User: The target is phosphinothricin acetyltransferase: MMYNIRQMIRSDWNEVKEIYRLGIETGNATFEKEVPSYESFVSNAVLECTLVATDEAGIQGWCKLNKSSNRYVYRGLGEVSTYVHPREKGKGLGDLLVHTLTQTSEENGFWTLSAGIFPENVASIKLHSKHGFEEVGVRKRVGQMQNGQWRDVILFERRSGRVGV

The starting antibody Fv, numbered sequentially along each chain, is: VH: EVQLVQSGAEVKKPGSSVKVSCKASGGKSTALTISWVRQAPGQGLEWMGAINIYFEVANYAQKFQGRVTITADESTSTAYMELSSLRSEDTAVYYCARKMGYTYALAYWGQGTLVTVSS VL: NFMLTQPHSVSESPGKTVTISCTRSSGSIDSSAVQWYQQRPGSAPTTVIYENNKRPSGVPDRFSGSIDSSSNSASLTISGLKTEDEADYYCQSYDGSLNTFVFGGGTKLTVL

Predicted starting complex, target first:
Amino acid sequence: MMYNIRQMIRSDWNEVKEIYRLGIETGNATFEKEVPSYESFVSNAVLECTLVATDEAGIQGWCKLNKSSNRYVYRGLGEVSTYVHPREKGKGLGDLLVHTLTQTSEENGFWTLSAGIFPENVASIKLHSKHGFEEVGVRKRVGQMQNGQWRDVILFERRSGRVGV
Amino acid sequence: EVQLVQSGAEVKKPGSSVKVSCKASGGKSTALTISWVRQAPGQGLEWMGAINIYFEVANYAQKFQGRVTITADESTSTAYMELSSLRSEDTAVYYCARKMGYTYALAYWGQGTLVTVSS
Amino acid sequence: NFMLTQPHSVSESPGKTVTISCTRSSGSIDSSAVQWYQQRPGSAPTTVIYENNKRPSGVPDRFSGSIDSSSNSASLTISGLKTEDEADYYCQSYDGSLNTFVFGGGTKLTVL
Repeated sequence: MMYNIRQMIRSDWNEVKEIYRLGIETGNATFEKEVPSYESFVSNAVLECTLVATDEAGIQGWCKLNKSSNRYVYRGLGEVSTYVHPREKGKGLGDLLVHTLTQTSEENGFWTLSAGIFPENVASIKLHSKHGFEEVGVRKRVGQMQNGQWRDVILFERRSGRVGV
Repeated sequence: EVQLVQSGAEVKKPGSSVKVSCKASGGKSTALTISWVRQAPGQGLEWMGAINIYFEVANYAQKFQGRVTITADESTSTAYMELSSLRSEDTAVYYCARKMGYTYALAYWGQGTLVTVSS
Repeated sequence: NFMLTQPHSVSESPGKTVTISCTRSSGSIDSSAVQWYQQRPGSAPTTVIYENNKRPSGVPDRFSGSIDSSSNSASLTISGLKTEDEADYYCQSYDGSLNTFVFGGGTKLTVL
């Protein structure tokens, strides 16, 4: 057993930030051009569902459930973000993070998880599909990268069979 | 189970500051958020602000912005509320309270701390 | 940015039913859940209703909560009133745009 999953704490931020920065540099993980401030990062988070993966060398990945809406009727809907340090690719860390986040989200009353994934991010598509996320549709040219390039986003959703049934 | 234990009553002079502590114990340790609510004699409940102990992120009611500072010590599971530039109108019982999971219900309350501001 | 308005006081006899209203001044009452708290003199508040109509463990089923979208209000209903129900009652909601908790002004319930 290589990784331990736990809730994030403030002192994790520098390591979480670095992994986030590396994900932004891929150009295929997010529309964000820069890592947000700590305050901004936590303001949109479901804090109970913000987790880090650790080993003896430190934090190697993280995942976060984002609030999708302030509307009460959508309180059980959350958006997933999952990041793995590039040096830890291919070691099953993404699977462990998505699995653990899914279970934690259900424990906290979430009935639907969503993920917006670039078509070019084949690894993320496979990861989420493996964990029960299904394609809802493609949002064509829905966002513009800082360099002016328009990107499609595939919308994926996972409906809990345990919460809200 | 979940307990919130507050520091003792205080008597303060106008213009000074007070710092009330709230130690949390028991229950699940995930995403512990502590709110501060005050109640002046014969008056209603007034929310002042909150902090998540583990993320150390606070937010405040607009009325108290600039006068209240809410902090936390994760290692002791303790939140603190400091109110500055005290006036007689700040005489009140100050409660800490913990929300119930992801809901916005304040399910667990401390015993209250009476702060008396008199000259 | 919104207020919750409650009647200042209500009274009713033992065994009867009382309803305490909580009216939201702006935006929809449906925008966030409403909680209800009971406070006896000298004590901290306790939750009697959360998420509009749910009761915590240990709260009798004679306490109920409801939402009326047409009047933009929430209600706490206490049936089979007992003298032990004499207390102050507060409604509360959450303002997601400001990340703040909003309390109603409170209602003093007298059981005569």

All structures and effects on binding here are computed, not measured.

VH Tyr54 rests against target Ile9 and shares a backbone hydrogen bond with Arg10. Which way does VH Y54S shift affinity?

Model: Upward; predicted affinity rises sharply, and the mutation is kept. Ser54 retains the backbone bond, while VH Glu74 takes over against Ile9. The smaller side chain may let the binder settle better, although VL Glu51 loses a salt bridge to target Arg75 in this model.

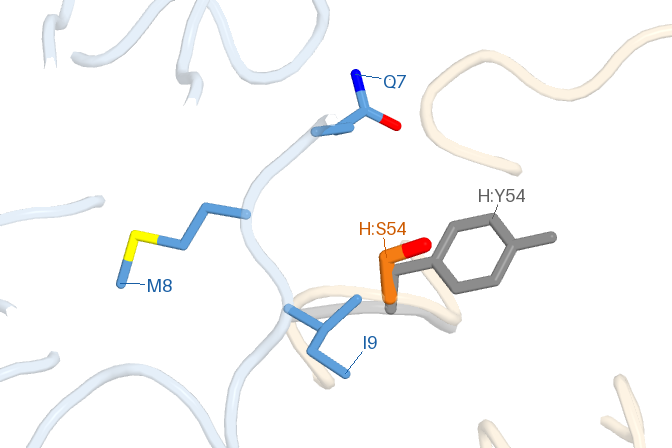
VH Y54S near target Gln7, Met8 and Ile9, with the old side chain gray, the new one orange and target residues blue. The close-ups each come from a single predicted structure, whose polar contacts are dashed; the text counts only contacts that most of the models share.

User: VH Ser29 has no stable contact, and VL Ser31 grazes target Tyr72. Is VH S29K + VL S31D worth synthesizing for tighter binding?

Model: Yes, predicted binding improves, and both carry forward. Lys29 makes no lasting contact, and Asp31 only brushes target Asn70 and Tyr72. Elsewhere, VH Phe55 gains contact with target Gln7, and VH Tyr102 with target Glu48. The benefit may be indirect, and neither mutation can be credited alone.

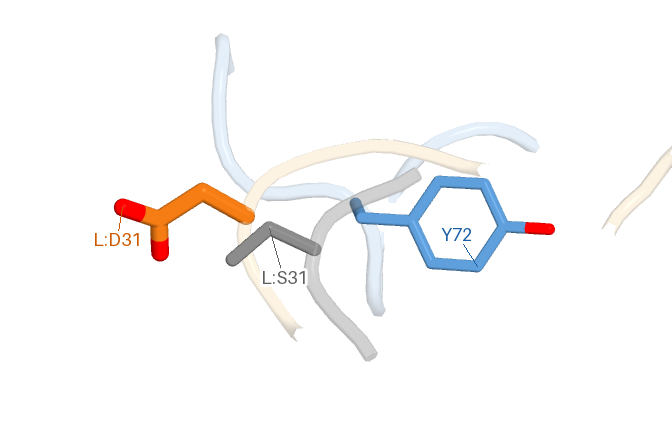
VL S31D beside target Tyr72.

User: VH Ser54 bonds to target Arg10. VH Phe55 nestles among target Gln7, Met8, Val42, Leu47 and Thr50, its backbone bonding to Tyr38. Does VH S54V + VH F55W affect binding at all?

Model: Yes, it greatly weakens predicted binding, so the pair is dropped. No reliable pose emerges. Tryptophan may be too large for this site, or branched valine may strain the loop.

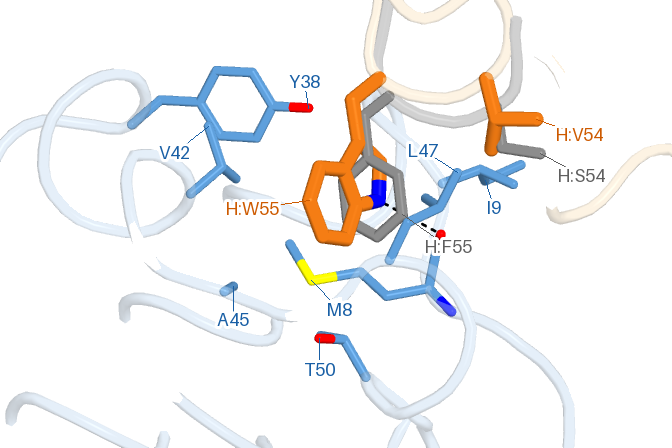
VH S54V + VH F55W near target Met8, Ile9, Tyr38 and Leu47.

User: VH Val57 contacts target Val42, and VL Asn52 skims target Tyr72. Would VH V57E + VL N52Y be worth keeping?

Model: No, predicted binding declines steeply. The binder cannot be placed with confidence, so the new contacts are unknown. A charge beside nonpolar Val42 is plausibly costly, but the bulky tyrosine could also contribute.

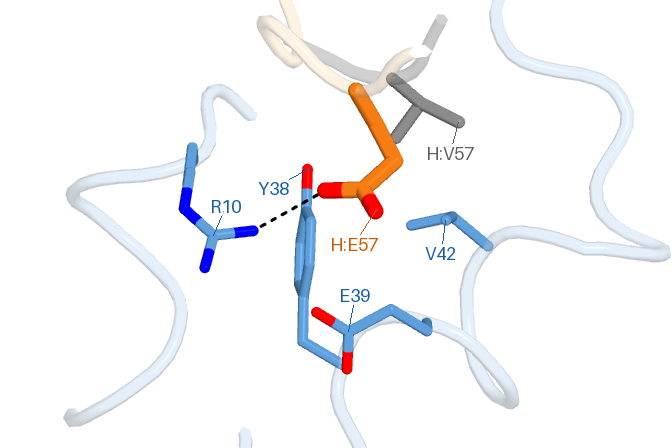
VH V57E near target Arg10, Tyr38, Glu39 and Val42.

User: Neither VH Ala58 nor VL Gly96 consistently touches the target. Would VH A58T + VL G96N make the binder better?

Model: Probably, yes; predicted binding improves, making this the best design so far. Asn96 lies against target Asn70 and hydrogen-bonds to its backbone, while Thr58 finds no steady partner. An amide suits that polar loop and may explain the gain, though the mutations are not tested separately.

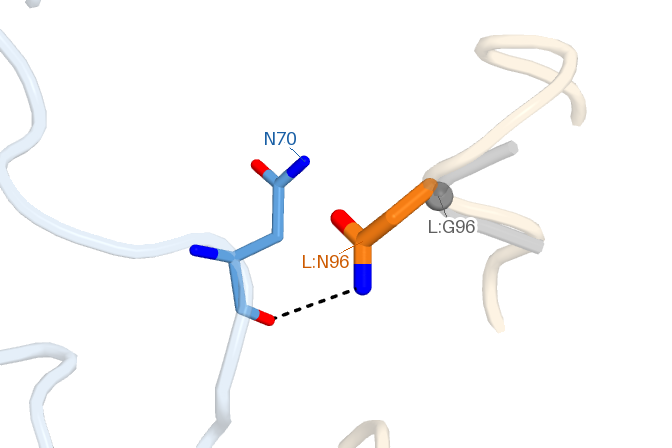
VL G96N beside target Asn70.

User: VL Glu51 hydrogen-bonds to target Tyr72 and again forms its salt bridge with Arg75, while VL Asn96 bonds to target Asn70. Predict how VL E51W + VL N96L shifts affinity.

Model: Downward; affinity is expected to drop, so neither is kept. Trp51 only brushes target Tyr72, Arg75, Asn108 and Gly109, and Leu96 touches Asn70 without bonding. Losing those polar interactions probably outweighs a new hydrogen bond from the VH Tyr102 backbone to target Asn108.

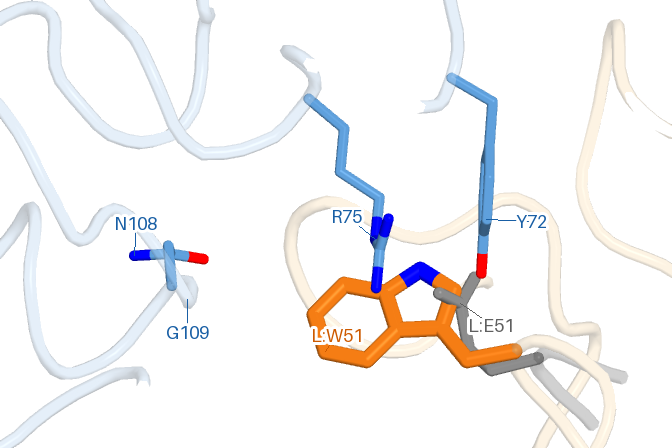
VL E51W near target Tyr72, Arg75, Asn108 and Gly109.

User: VH Gly101 lightly touches target Glu48 and Asn108. Is the VH G101V variant worth making?

Model: No, it is predicted to bind far worse. Val101 grazes only Asn108. VH Tyr102 trades target Val46 and Glu48 for Gly109, and VH Ala31 loses its backbone bond to target Gln7. Glycine probably permits a loop shape or close approach that valine cannot.

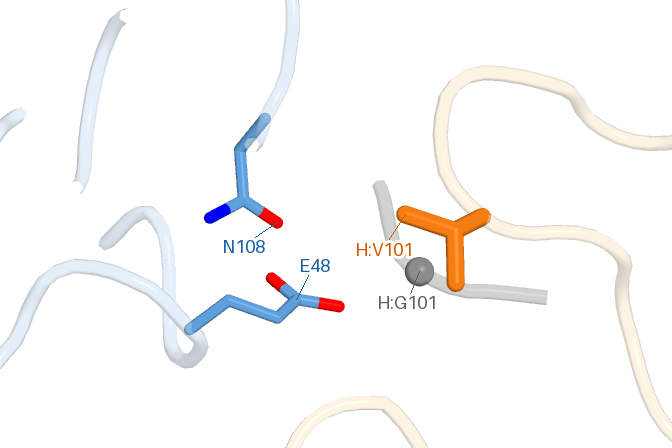
VH G101V near target Glu48 and Asn108.

User: VH Ser54 bonds to target Arg10, and VH Tyr102 spans target Val46, Glu48, Lys67, Asn108 and Phe110. Does VH S54D + VH Y102H do anything to binding?

Model: Yes, it weakens modelled binding and is set aside. Asp54 keeps the backbone bond, adds a hydrogen bond to target Gln7 and meets Ile9, but His102 holds only Val46 and Phe110. The smaller ring may lose more than the aspartate adds, though the new charge could itself be unfavorable.

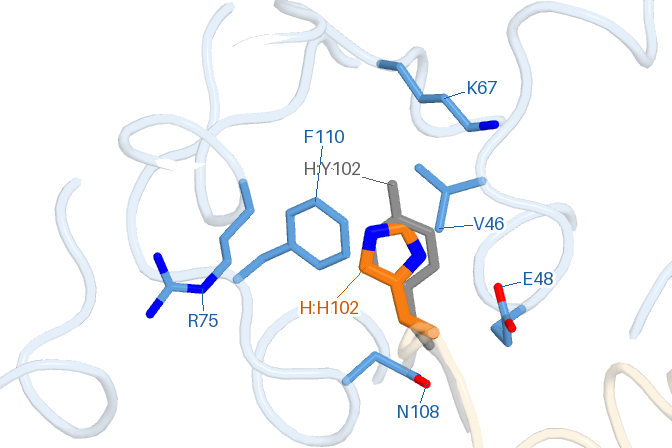
VH Y102H near target Val46, Glu48, Lys67, Asn108 and Phe110.

User: VH Phe55 now sits against target Gln7, Met8, Leu47 and Thr50, and VL Asn52 skims target Tyr72. If adopted, would VH F55I + VL N52H be worth keeping?

Model: No, computed binding falls greatly. There is no trustworthy pose to explain it. Losing the aromatic ring is a reasonable suspect, but this pair cannot isolate it.

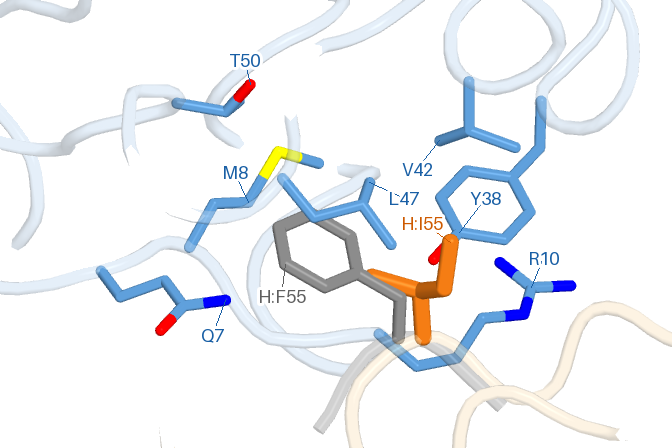
VH F55I near target Gln7, Met8, Tyr38, Leu47 and Thr50.

User: VH Glu56 lies against target Arg10. Would VH E56Q improve the binder?

Model: Probably not; predicted binding is about the same, so glutamate stays. Gln56 makes the same contact, suggesting that packing matters more here than negative charge.

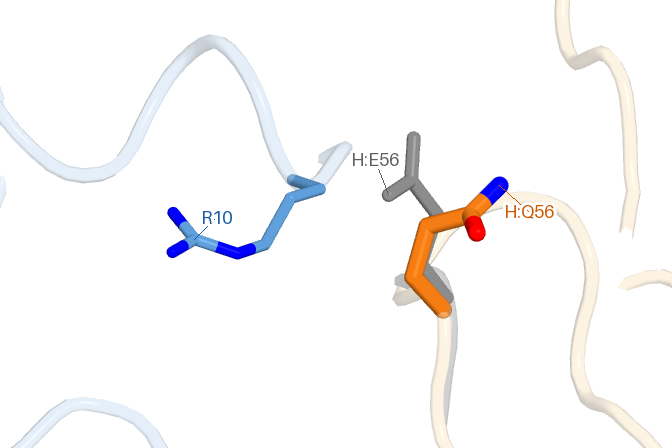
VH E56Q beside target Arg10.

User: VH Ser54 bonds to target Arg10, and VH Tyr102 covers the patch around target Val46 and Phe110. Which direction does affinity take with VH S54Y + VH Y102L?

Model: Downward; predicted affinity drops, and the best design so far stands. Tyr54 keeps the backbone bond and regains target Ile9, while Leu102 reaches only Asn108 and Phe110. Tyrosine already fares worse than serine at 54, so leucine's share is unclear despite its narrower coverage.

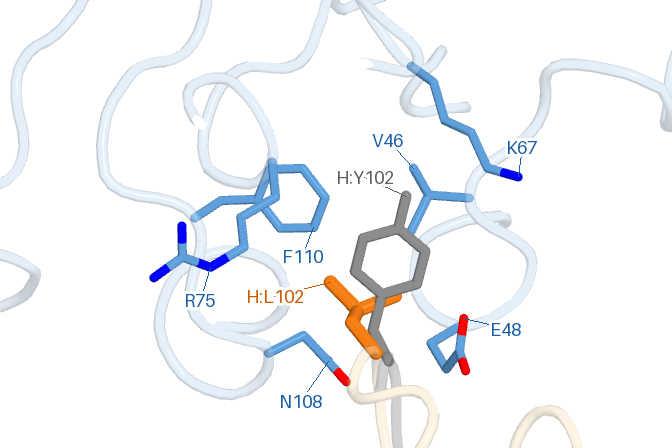
VH Y102L near target Val46, Glu48, Lys67, Asn108 and Phe110.

User: VH Asn52 touches target Leu47. Is VH N52M worth synthesizing?

Model: No, it is expected to bind worse. Met52 still touches Leu47, so the contacts do not explain the loss. The short, polar asparagine may support the loop's shape better.

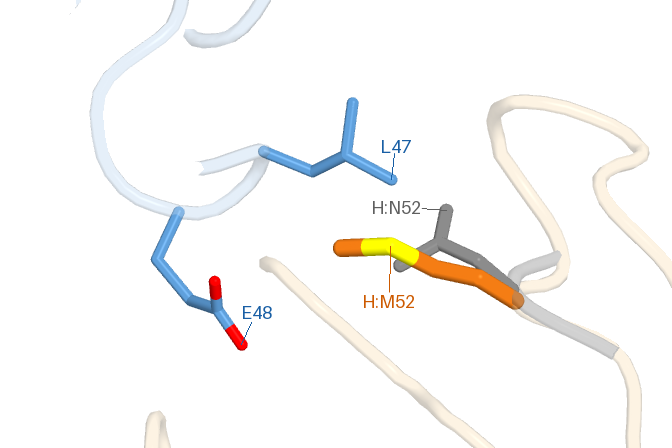
VH N52M near target Leu47 and Glu48.

User: VH Asn52 meets target Leu47, while VL Asn52 just reaches target Tyr72. Does VH N52R + VL N52M change binding?

Model: Yes, predicted binding is much weaker, and neither is adopted. Arg52 keeps the Leu47 contact and Met52 rests more fully on Tyr72, so no lost contact accounts for it. A long, charged side chain may fit poorly beside leucine, but the VL mutation could share the blame.

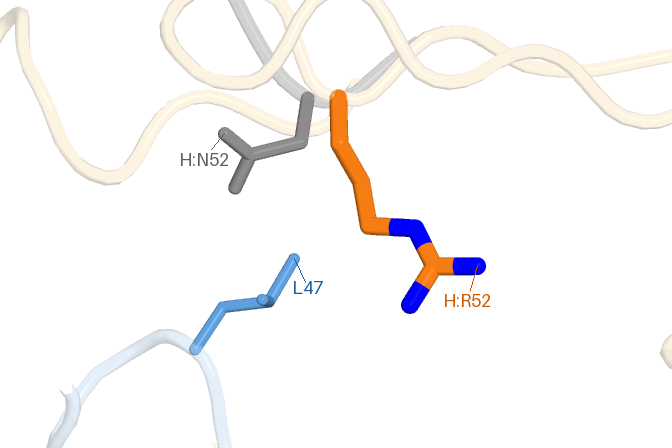
VH N52R beside target Leu47.

User: VH Phe55 contacts target Gln7, Met8, Leu47 and Thr50, with a backbone bond to Tyr38. Would VH F55I alone be worth keeping?

Model: No, predicted binding declines sharply. Ile55 keeps the backbone bond but packs against only Leu47. VH Thr30 gains a hydrogen bond to target Gln7, yet VH Val57 loses target Val42 and VH Tyr102 loses target Glu48. The flat phenyl ring probably fills this site and steadies the surrounding interface in a way isoleucine cannot.

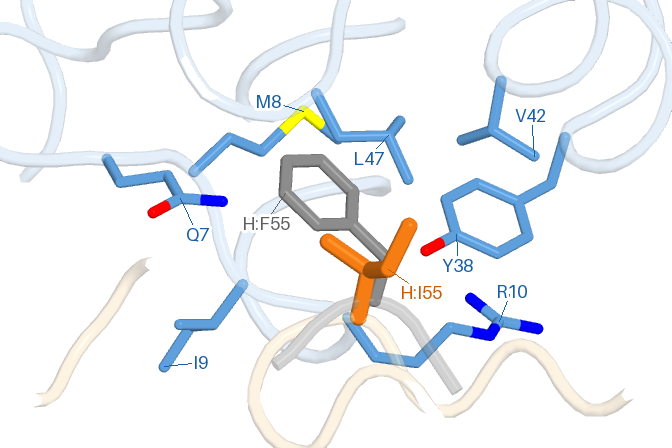
VH F55I near target Gln7, Met8, Tyr38, Val42 and Leu47.

User: Which variant ranks best overall?

Model: The one carrying VH S29K + VH Y54S + VH A58T + VL S31D + VL G96N, predicted to bind far better than the start: VH: EVQLVQSGAEVKKPGSSVKVSCKASGGKKTALTISWVRQAPGQGLEWMGAINISFEVTNYAQKFQGRVTITADESTSTAYMELSSLRSEDTAVYYCARKMGYTYALAYWGQGTLVTVSS VL: NFMLTQPHSVSESPGKTVTISCTRSSGSIDDSAVQWYQQRPGSAPTTVIYENNKRPSGVPDRFSGSIDSSSNSASLTISGLKTEDEADYYCQSYDNSLNTFVFGGGTKLTVL

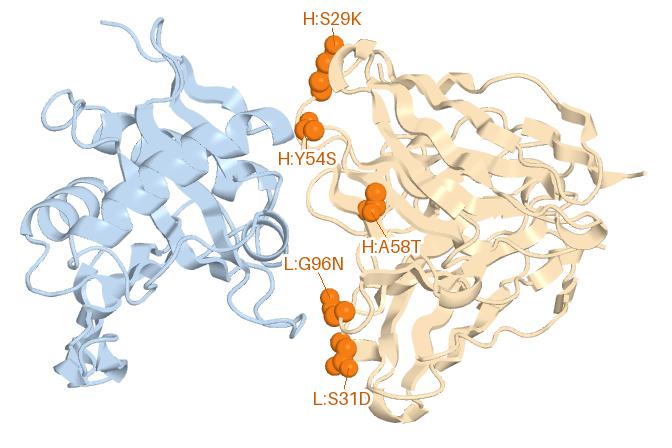
The final complex, with the target pale blue, the binder pale orange and side chains that differ from the start as orange spheres.

User: What does this target want from a binder?

Model: The predictions favor phenylalanine at VH 55, against target Met8 and Leu47, with compact residues nearby: serine at VH 54, whose backbone bonds to target Arg10, and asparagine at VH 52. They also favor glycine at VH 101, while VH 56 accepts glutamate or glutamine.

Evidence from paired mutations is less direct, but supports aromatic VH Tyr102 across target Val46 and Phe110, nonpolar VH Val57 on target Val42, acidic VL Glu51 at target Tyr72 and Arg75, and the VL Asn96 amide at target Asn70. The salt bridge from VH Lys99 to target Glu48 and the backbone bond from VH Ala31 to target Gln7 also appear in the final model, though neither position is varied.

Avoid isoleucine at VH 55, tyrosine at VH 54, long side chains at VH 52 and valine at VH 101, and be wary of trading the polar VL contacts for hydrophobic bulk.